The target is an HTH gntR-type domain-containing protein from Prauserella.

Target sequence: MDHDGPDFVWEQVAADLRADIESGALAPGVRLPSESALASIYGVARGTIGRALLKLKEDGLVVTRFGRGTFVART

Starting antibody Fv, with its heavy chain (HC) and light chain (LC) each numbered sequentially: VH: EVQLVESGGGLVKPGGSLKLSCAASGFKGKTIQESWVRQTPEKRLEWVAMINLFTHQKYYPDSVKGRFTISRDNAKNTLYLQMSSLRSEDTAMYYCARLFASELPWYWGQGTLVTVSA VL: DIQMTQSPASQSASLGESVTITCLASQTVDELLAWYQQKPGKSPQLLIYAIDNLEDGVPSRFSGSGSGTKFSFKISSLQAEDFVSYYCQQLDQNGLTFGGGTKLEIK

This is the structural model for those sequences.
Amino acid sequence: MDHDGPDFVWEQVAADLRADIESGALAPGVRLPSESALASIYGVARGTIGRALLKLKEDGLVVTRFGRGTFVART
Amino acid sequence: EVQLVESGGGLVKPGGSLKLSCAASGFKGKTIQESWVRQTPEKRLEWVAMINLFTHQKYYPDSVKGRFTISRDNAKNTLYLQMSSLRSEDTAMYYCARLFASELPWYWGQGTLVTVSA
Amino acid sequence: DIQMTQSPASQSASLGESVTITCLASQTVDELLAWYQQKPGKSPQLLIYAIDNLEDGVPSRFSGSGSGTKFSFKISSLQAEDFVSYYCQQLDQNGLTFGGGTKLEIK
């Protein structure tokens, strides 16, 4: 929630999750918390989480399994 | 190996002050929330301070609001709890705990004992 | 704040039996619900996170379930080391709250 930062809040969330994926703290194949849970963890609106996850999906870092959730991409 | 080590506990008289520290090492990811949780002699667990490192907001329950202050030294990766106007009911084991976005469980330290008595 | 009402406060059981511990929330709790074991003189240790996921190294006799406002923690085939205390814990945007605890005693 850096409303005064140069990046939108969803971009900051996306960058944070990306760093965890790239460091291995979020391992390939691991299921992410739900959007609702991530909103509570980050203290931001659920729509902000949704936008961040969309970016990570577009970048190939996560995949969505219909009815199952969002997972860190393998490889 | 992930380690959280609390320090700064001790015996203090009512009305006194203490500052607790929690040093962290071995974490691979960034923590999003950090907290101080105490366990009373009756074995109840209650949080007494929380900082969200993403929003920079600090939270306190009414029982300690105005008396306790959470803070952090990012360079030392150390969490602090400044306690003032201490009361006998603040006697407890104080733990630090950290939450990562990648893992829903909190990691806990071993605790530091604070005893407030005349 | 969400209040967590944990029951029972204590429970006696024999080796090999099963026990179930319940936490009731005053409001709907997301998946951010965890169960901890605490041995005397030690800090709480995570057993189950996100309602029903076992932490690495935790025996499969431990399980969690539930949704909404009611959550259950079950120990099947009780072992001697299981006769200690257990706590539920939730996180929401208002803070971190714990159940009152359950002390499990051997008959």

Every structure and change in binding described here is computed, and none has been measured.

## Round 1: HC Ala101Lys

HC Ala101, in CDR-H3, rests against target Tyr42. When it becomes lysine, computed binding goes up, making this design the current lead. The lysine keeps the Tyr42 contact and forms salt bridges with target Asp16 and Asp20. The gain probably comes from a positive charge that now reaches this acidic helix face.

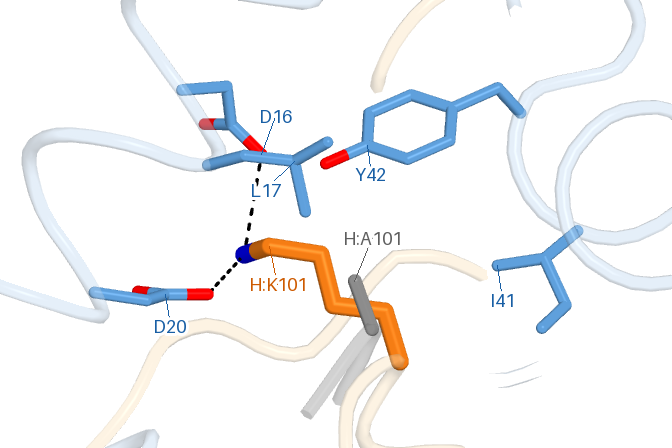
HC Ala101Lys beside target Asp16, Asp20 and Tyr42, with the old side chain gray, the new one orange and target residues blue. Each close-up shows one of several predicted models, with close polar atoms joined by dashes; the text counts only contacts that most of the models share.

## Round 2: HC Asn52Tyr

In CDR-H2, HC Asn52 hydrogen-bonds to the backbone of target Ile41 and Tyr42. Tyrosine here lowers computed binding and is not kept. It bonds to the target Ser40 backbone and lies against Tyr42 and Gly43, but HC Gln33 loses its bond to Ile41 and HC Thr55 leaves Gly43. The ring may displace its neighbours.

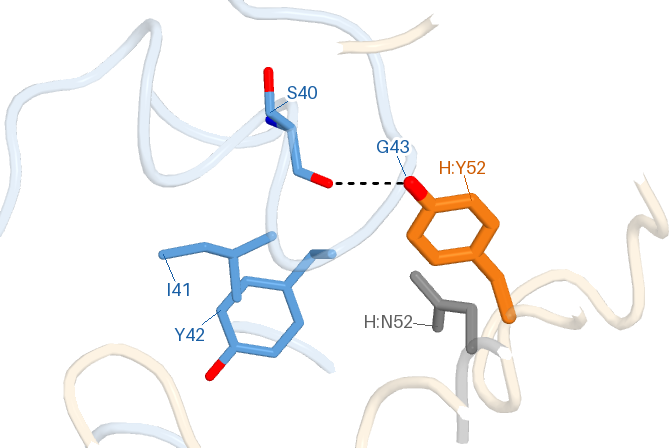
HC Asn52Tyr with target Ser40 through Gly43.

## Round 3: HC Phe54Tyr and Ser102Leu

HC Phe54, in CDR-H2, nestles among target Met1, Gln12, Val13, Tyr42 and Val44, while HC Ser102, in CDR-H3, touches Leu26. Computed binding goes down, and the current lead stands. The tyrosine hydrogen-bonds to target Asp16 but gives up Gln12, Val13 and Val44, and the leucine adds Leu17, Ile41 and Tyr42. HC Lys101 loses its salt bridges, which may outweigh the new contacts.

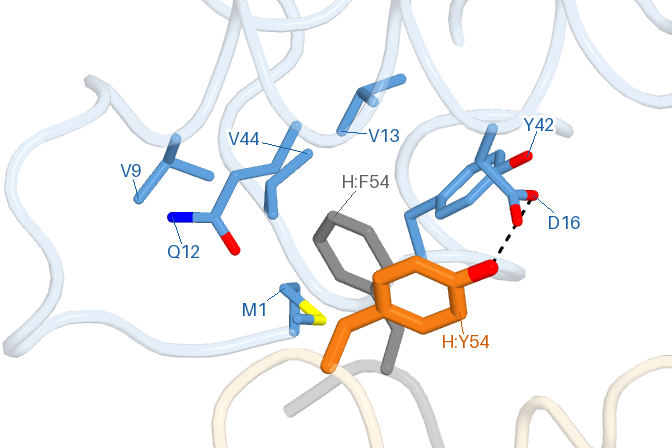
HC Phe54Tyr among target Met1, Gln12, Val13, Asp16, Tyr42 and Val44.

## Round 4: HC Lys30Tyr, Asn52His and Leu99Asp

HC Lys30 (CDR-H1) grazes target Asp16, HC Asn52 bonds to the Ile41 and Tyr42 backbone, and HC Leu99 (CDR-H3) brushes Ile41. Computed binding falls sharply, so the mutations are discarded. The complex cannot be modelled with confidence, leaving no contacts to explain the loss.

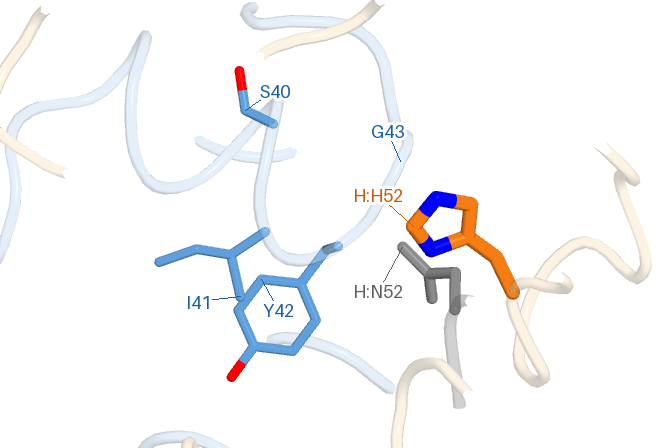
HC Asn52His with target Ser40 through Gly43.

## Round 5: HC His56Phe and Ser102Val

HC His56, in CDR-H2, hydrogen-bonds to the backbone of target Met1, and HC Ser102 contacts Leu26. The pair brings computed binding down and is dropped. The phenylalanine finds no stable partner, and the valine meets target Tyr42 instead of Leu26. Losing either original contact could be responsible.

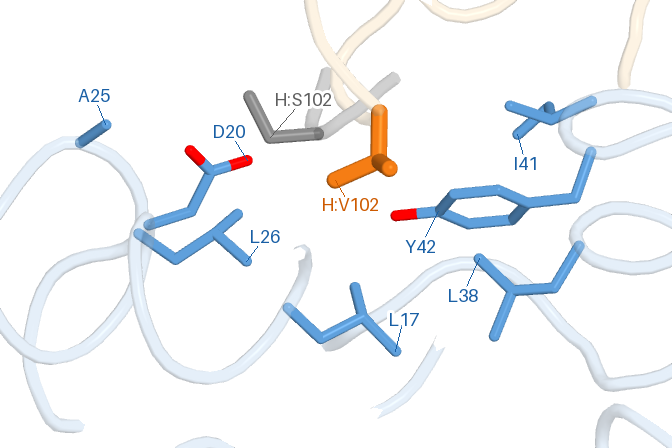
HC Ser102Val near target Asp20, Leu26 and Tyr42.

## Round 6: HC Ser102Asp and Pro105Ile, LC Leu91His

HC Ser102 touches target Leu26, whereas HC Pro105 (CDR-H3) and LC Leu91 (CDR-L3) make no lasting contact. Computed binding rises, and all three mutations enter the current lead. HC Ile105 still has no steady partner, LC His91 only skims target Ser40 and Ile41, and HC Asp102 sits near the like charge of Asp20. These contacts do not explain the gain, although an effect on loop shape is possible.

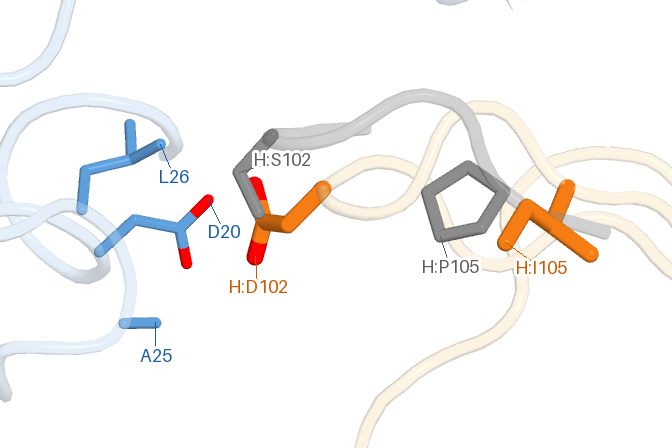
HC Ser102Asp and Pro105Ile with target Asp20, Ala25 and Leu26.

## Round 7: LC Asp30Trp and Asp92Phe

LC Asp30, in CDR-L1, hydrogen-bonds to target Ser36 and touches Ser36 and Ala37, while LC Asp92, in CDR-L3, just reaches Ser40. Computed binding goes up, and the current lead takes both mutations. The tryptophan lies against target Ser36 and the phenylalanine against Ser40. Covering this helix with rings may help, as may removing negative charge, but the two mutations' effects cannot be separated.

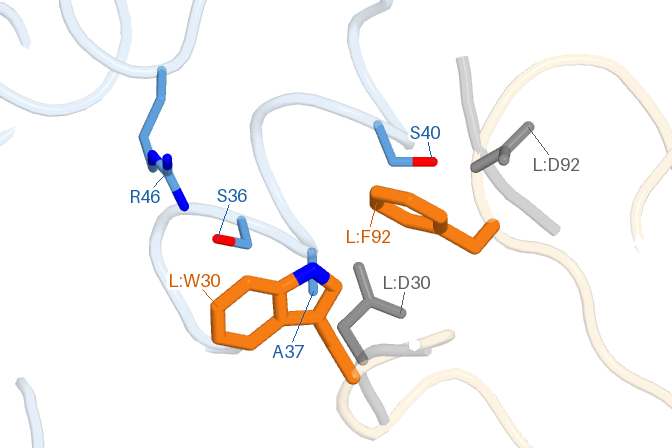
LC Asp30Trp and Asp92Phe with target Ser36, Ala37, Ser40 and Arg46.

## Round 8: HC Gln33Leu and Asn52Tyr

HC Gln33, in CDR-H1, hydrogen-bonds to the backbone of target Ser40 and Ile41, and HC Asn52 to that of Ile41. With both replaced, computed binding declines, and neither change is retained. The leucine hardly reaches target Ile41, while the tyrosine covers Ile41 through Gly43. Packing seems a poor substitute for amides that satisfy exposed backbone groups.

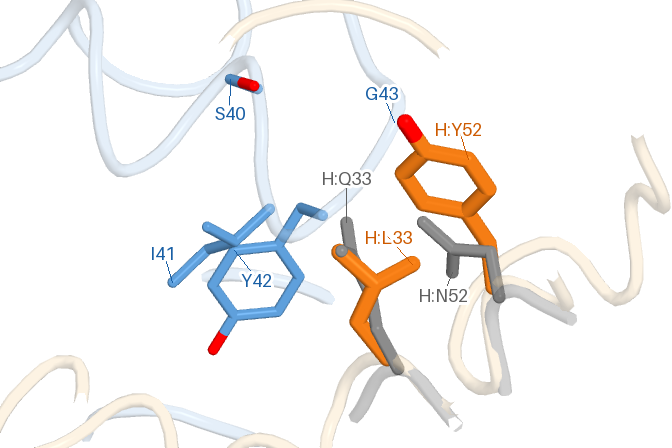
HC Asn52Tyr and Gln33Leu beside target Ser40 through Gly43.

## Round 9: HC Lys30Arg, Ile32Val and Phe54Leu

In CDR-H1, HC Lys30 now forms a salt bridge with target Asp16, and HC Ile32 contacts Ile41 and Tyr42. HC Phe54 occupies its site around target Val13 and Tyr42, with a backbone bond to Met1. A large drop in computed binding leaves the current lead in place. The arginine and valine preserve their predecessors' contacts, but the leucine holds only target Gln12 and Tyr42. Loss of the ring is the likeliest cause, though it is not tested alone.

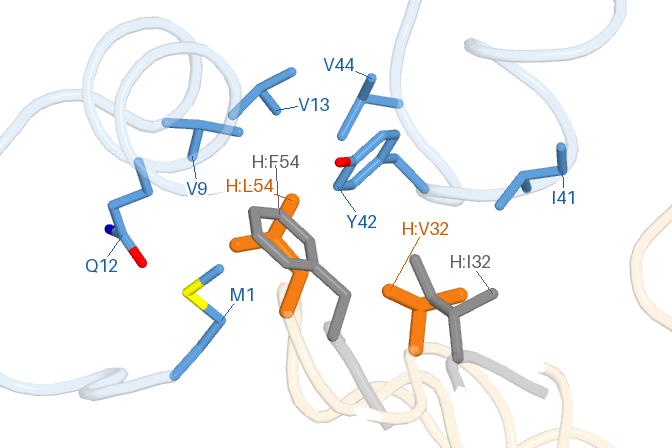
HC Phe54Leu and Ile32Val with target Met1, Gln12, Val13, Ile41 and Tyr42.

## Round 10: LC Glu31Gln, Leu32Phe and Phe92Pro

In CDR-L1, LC Glu31 hydrogen-bonds to the backbone and side chain of target Ser34, and LC Leu32 touches Ala37. LC Phe92 rests on target Ser40. Computed binding goes down steeply, and the set is rejected. The glutamine preserves the Ser34 bonds, LC Phe32 shifts to target Ser40 and Ile41, and the proline scarcely meets Ser40. Altered packing, proline's rigid backbone or the lost charge could each contribute.

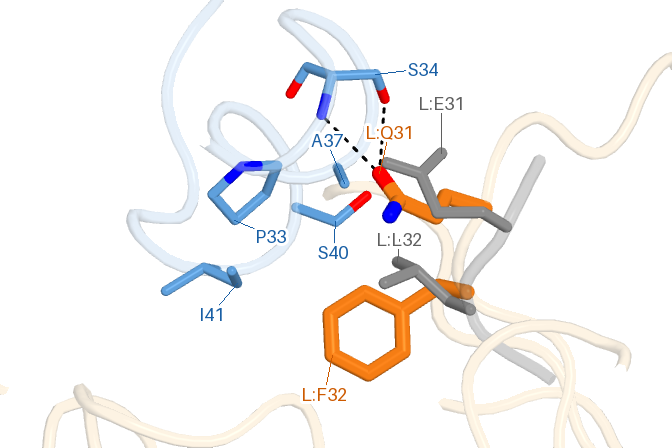
LC Glu31Gln and Leu32Phe with target Ser34, Ala37, Ser40 and Ile41.

## Round 11: HC His56Phe and Lys101Arg, LC Glu31Val

HC His56 lightly touches target Met1, HC Lys101 pairs with Asp16 and Asp20 beside Tyr42, and LC Glu31 bonds to Ser34. Computed binding is far lower, so nothing carries forward. The phenylalanine reaches target Asp4, and the arginine keeps the salt bridges while adding packing. The valine touches target Ser36 but its side chain cannot hydrogen-bond to Ser34, which plausibly accounts for part of the loss.

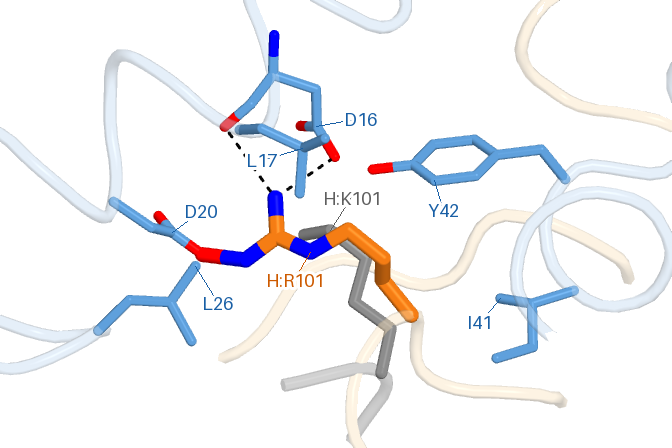
HC Lys101Arg with target Asp16, Leu17, Asp20, Ile41 and Tyr42.

## Round 12: HC Ile32Leu and Leu104Ser, LC Phe92Leu

HC Ile32 lies against target Ile41 and Tyr42, HC Leu104 (CDR-H3) against Pro33 and Ile41, and LC Phe92 against Ser40. These mutations cut computed binding heavily and are set aside. HC Leu32 keeps the same partners, but HC Ser104 and LC Leu92 make only glancing contact. The smaller side chains probably leave too much target surface uncovered.

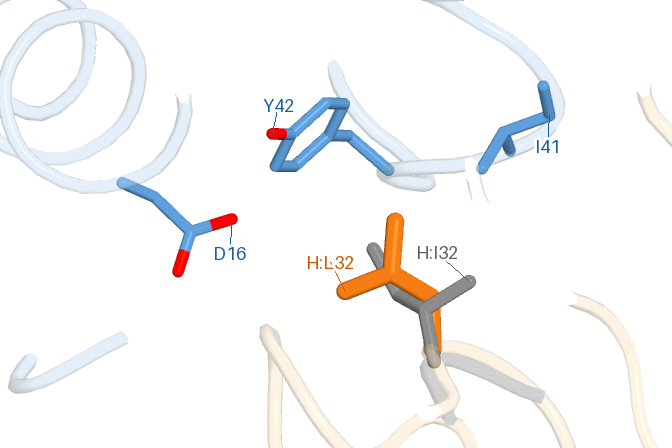
HC Ile32Leu near target Asp16, Ile41 and Tyr42.

## Round 13: HC Phe54Val and Lys101Arg, LC Gln93Leu

HC Phe54 spans target Met1, Gln12, Val13, Tyr42 and Val44, and HC Lys101 engages Asp16, Asp20 and Tyr42. The backbone of LC Gln93 (CDR-L3) bonds to target Ser40. Computed binding drops far below that of the current lead, which stays. The arginine retains the salt bridges, and the leucine exchanges the Ser40 bond for contact with target Ala39 and Val44. The valine loses target Met1 and Val44, again suggesting that a smaller side chain underfills this site.

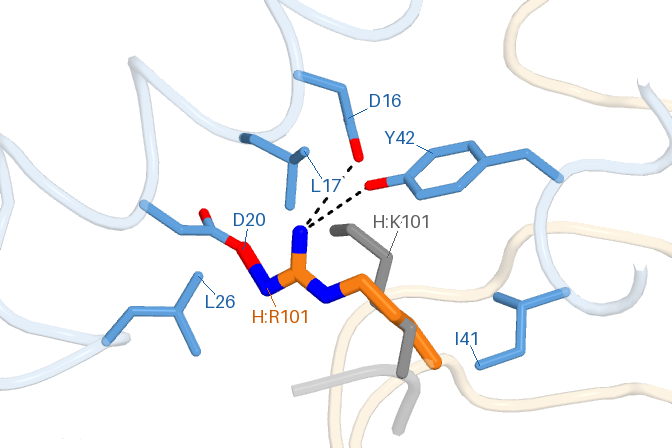
HC Lys101Arg with target Asp16, Asp20, Ile41 and Tyr42.

## Round 14: HC His56Gly and Leu104Pro, LC Glu31Asp

HC His56 grazes target Met1, HC Leu104 covers Pro33 and Ile41, and LC Glu31 bonds to Ser34. The result is a steep fall in computed binding, and the design is dropped. The glycine has no stable contact, the proline keeps the leucine's partners, and the aspartate misses the target Ser34 backbone. HC Lys101 also leaves target Tyr42, so proline may be distorting CDR-H3.

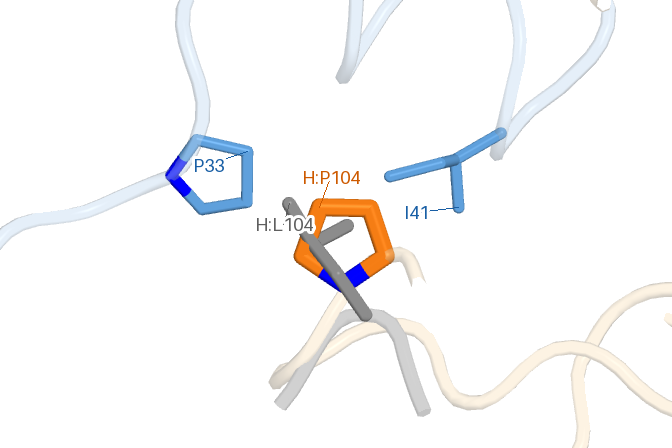
HC Leu104Pro beside target Pro33 and Ile41.

## Round 15: HC Asn52Tyr, LC Glu31Asp

Both original residues hydrogen-bond to the target backbone, HC Asn52 at Ile41 and LC Glu31 at Ser34. Computed binding goes down by a wide margin, and the current lead is unchanged. The tyrosine rests on target Tyr42 and Gly43, while the aspartate leaves Ser34 and only brushes Ala37. Each chain appears to lose a polar anchor.

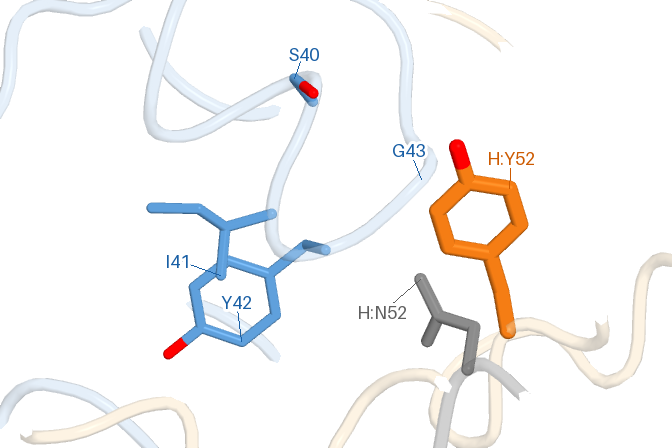
HC Asn52Tyr with target Ser40 through Gly43.

## Round 16: LC Glu31Asp

LC Glu31, bonded to the backbone and side chain of target Ser34, is here mutated alone. Computed binding goes down, so glutamate stays. The aspartate reaches only the Ser34 side chain. Since the charge is unchanged, the shorter reach is the likely cause.

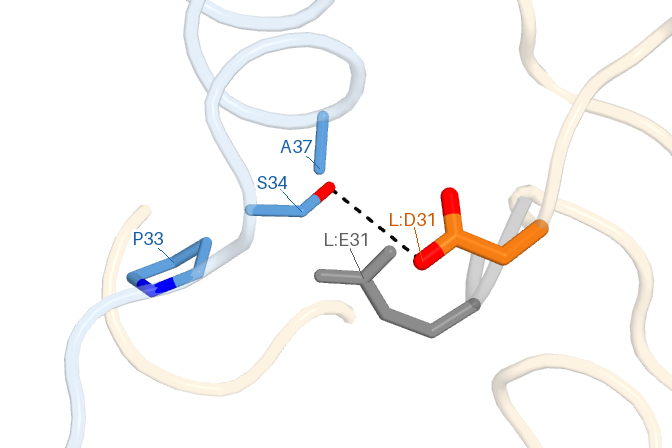
LC Glu31Asp with target Pro33, Ser34 and Ala37.

## The final design and what the predictions favor

The best design is that of round 7, with a confidently modelled interface and computed binding far above the start. It carries HC Ala101Lys, Ser102Asp and Pro105Ile, together with LC Asp30Trp, Leu91His and Asp92Phe.

Final sequence: VH: EVQLVESGGGLVKPGGSLKLSCAASGFKGKTIQESWVRQTPEKRLEWVAMINLFTHQKYYPDSVKGRFTISRDNAKNTLYLQMSSLRSEDTAMYYCARLFKDELIWYWGQGTLVTVSA VL: DIQMTQSPASQSASLGESVTITCLASQTVWELLAWYQQKPGKSPQLLIYAIDNLEDGVPSRFSGSGSGTKFSFKISSLQAEDFVSYYCQQHFQNGLTFGGGTKLEIK

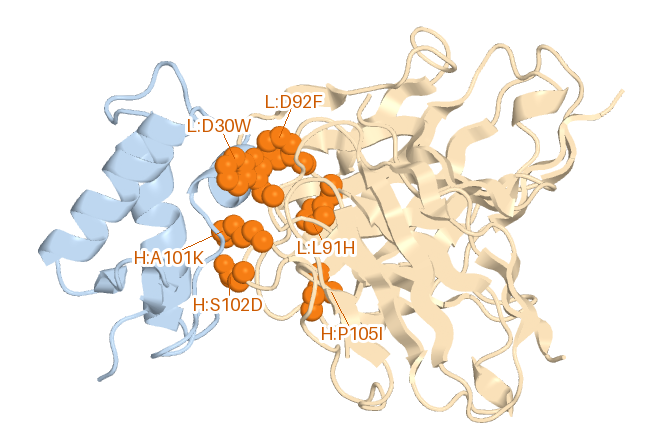
The final complex, with the target pale blue, the binder pale orange and side chains that differ from the start as orange spheres.

The predictions favor a positive charge facing target Asp16 and Asp20. Lysine at HC 101 is the only gain traced to a single mutation, and HC Lys30 also pairs with Asp16. Arginine makes the same salt bridges but appears only in combinations that lower computed binding, so its own effect is unresolved.

They also favor hydrophobic cover around target Ile41 and Tyr42, supplied by HC Ile32, Phe54, Leu99 and Leu104, and aromatic rings at LC 30 and 92 over target Ser36 and Ser40. Polar side chains of suitable length meet the target backbone: HC Gln33 and Asn52 around Ile41, and LC Glu31 at Ser34. HC Asp102, HC Ile105 and LC His91 are supported only as a group.

The clearest changes to avoid are tyrosine at HC 52 and aspartate at LC 31, each of which lowers computed binding by itself. Combined mutations argue, less directly, against replacing HC Phe54, shrinking HC Leu104 or LC Phe92, and placing a branched hydrophobic residue at HC 102. Added packing tends to be disfavored when it costs these salt bridges or backbone anchors.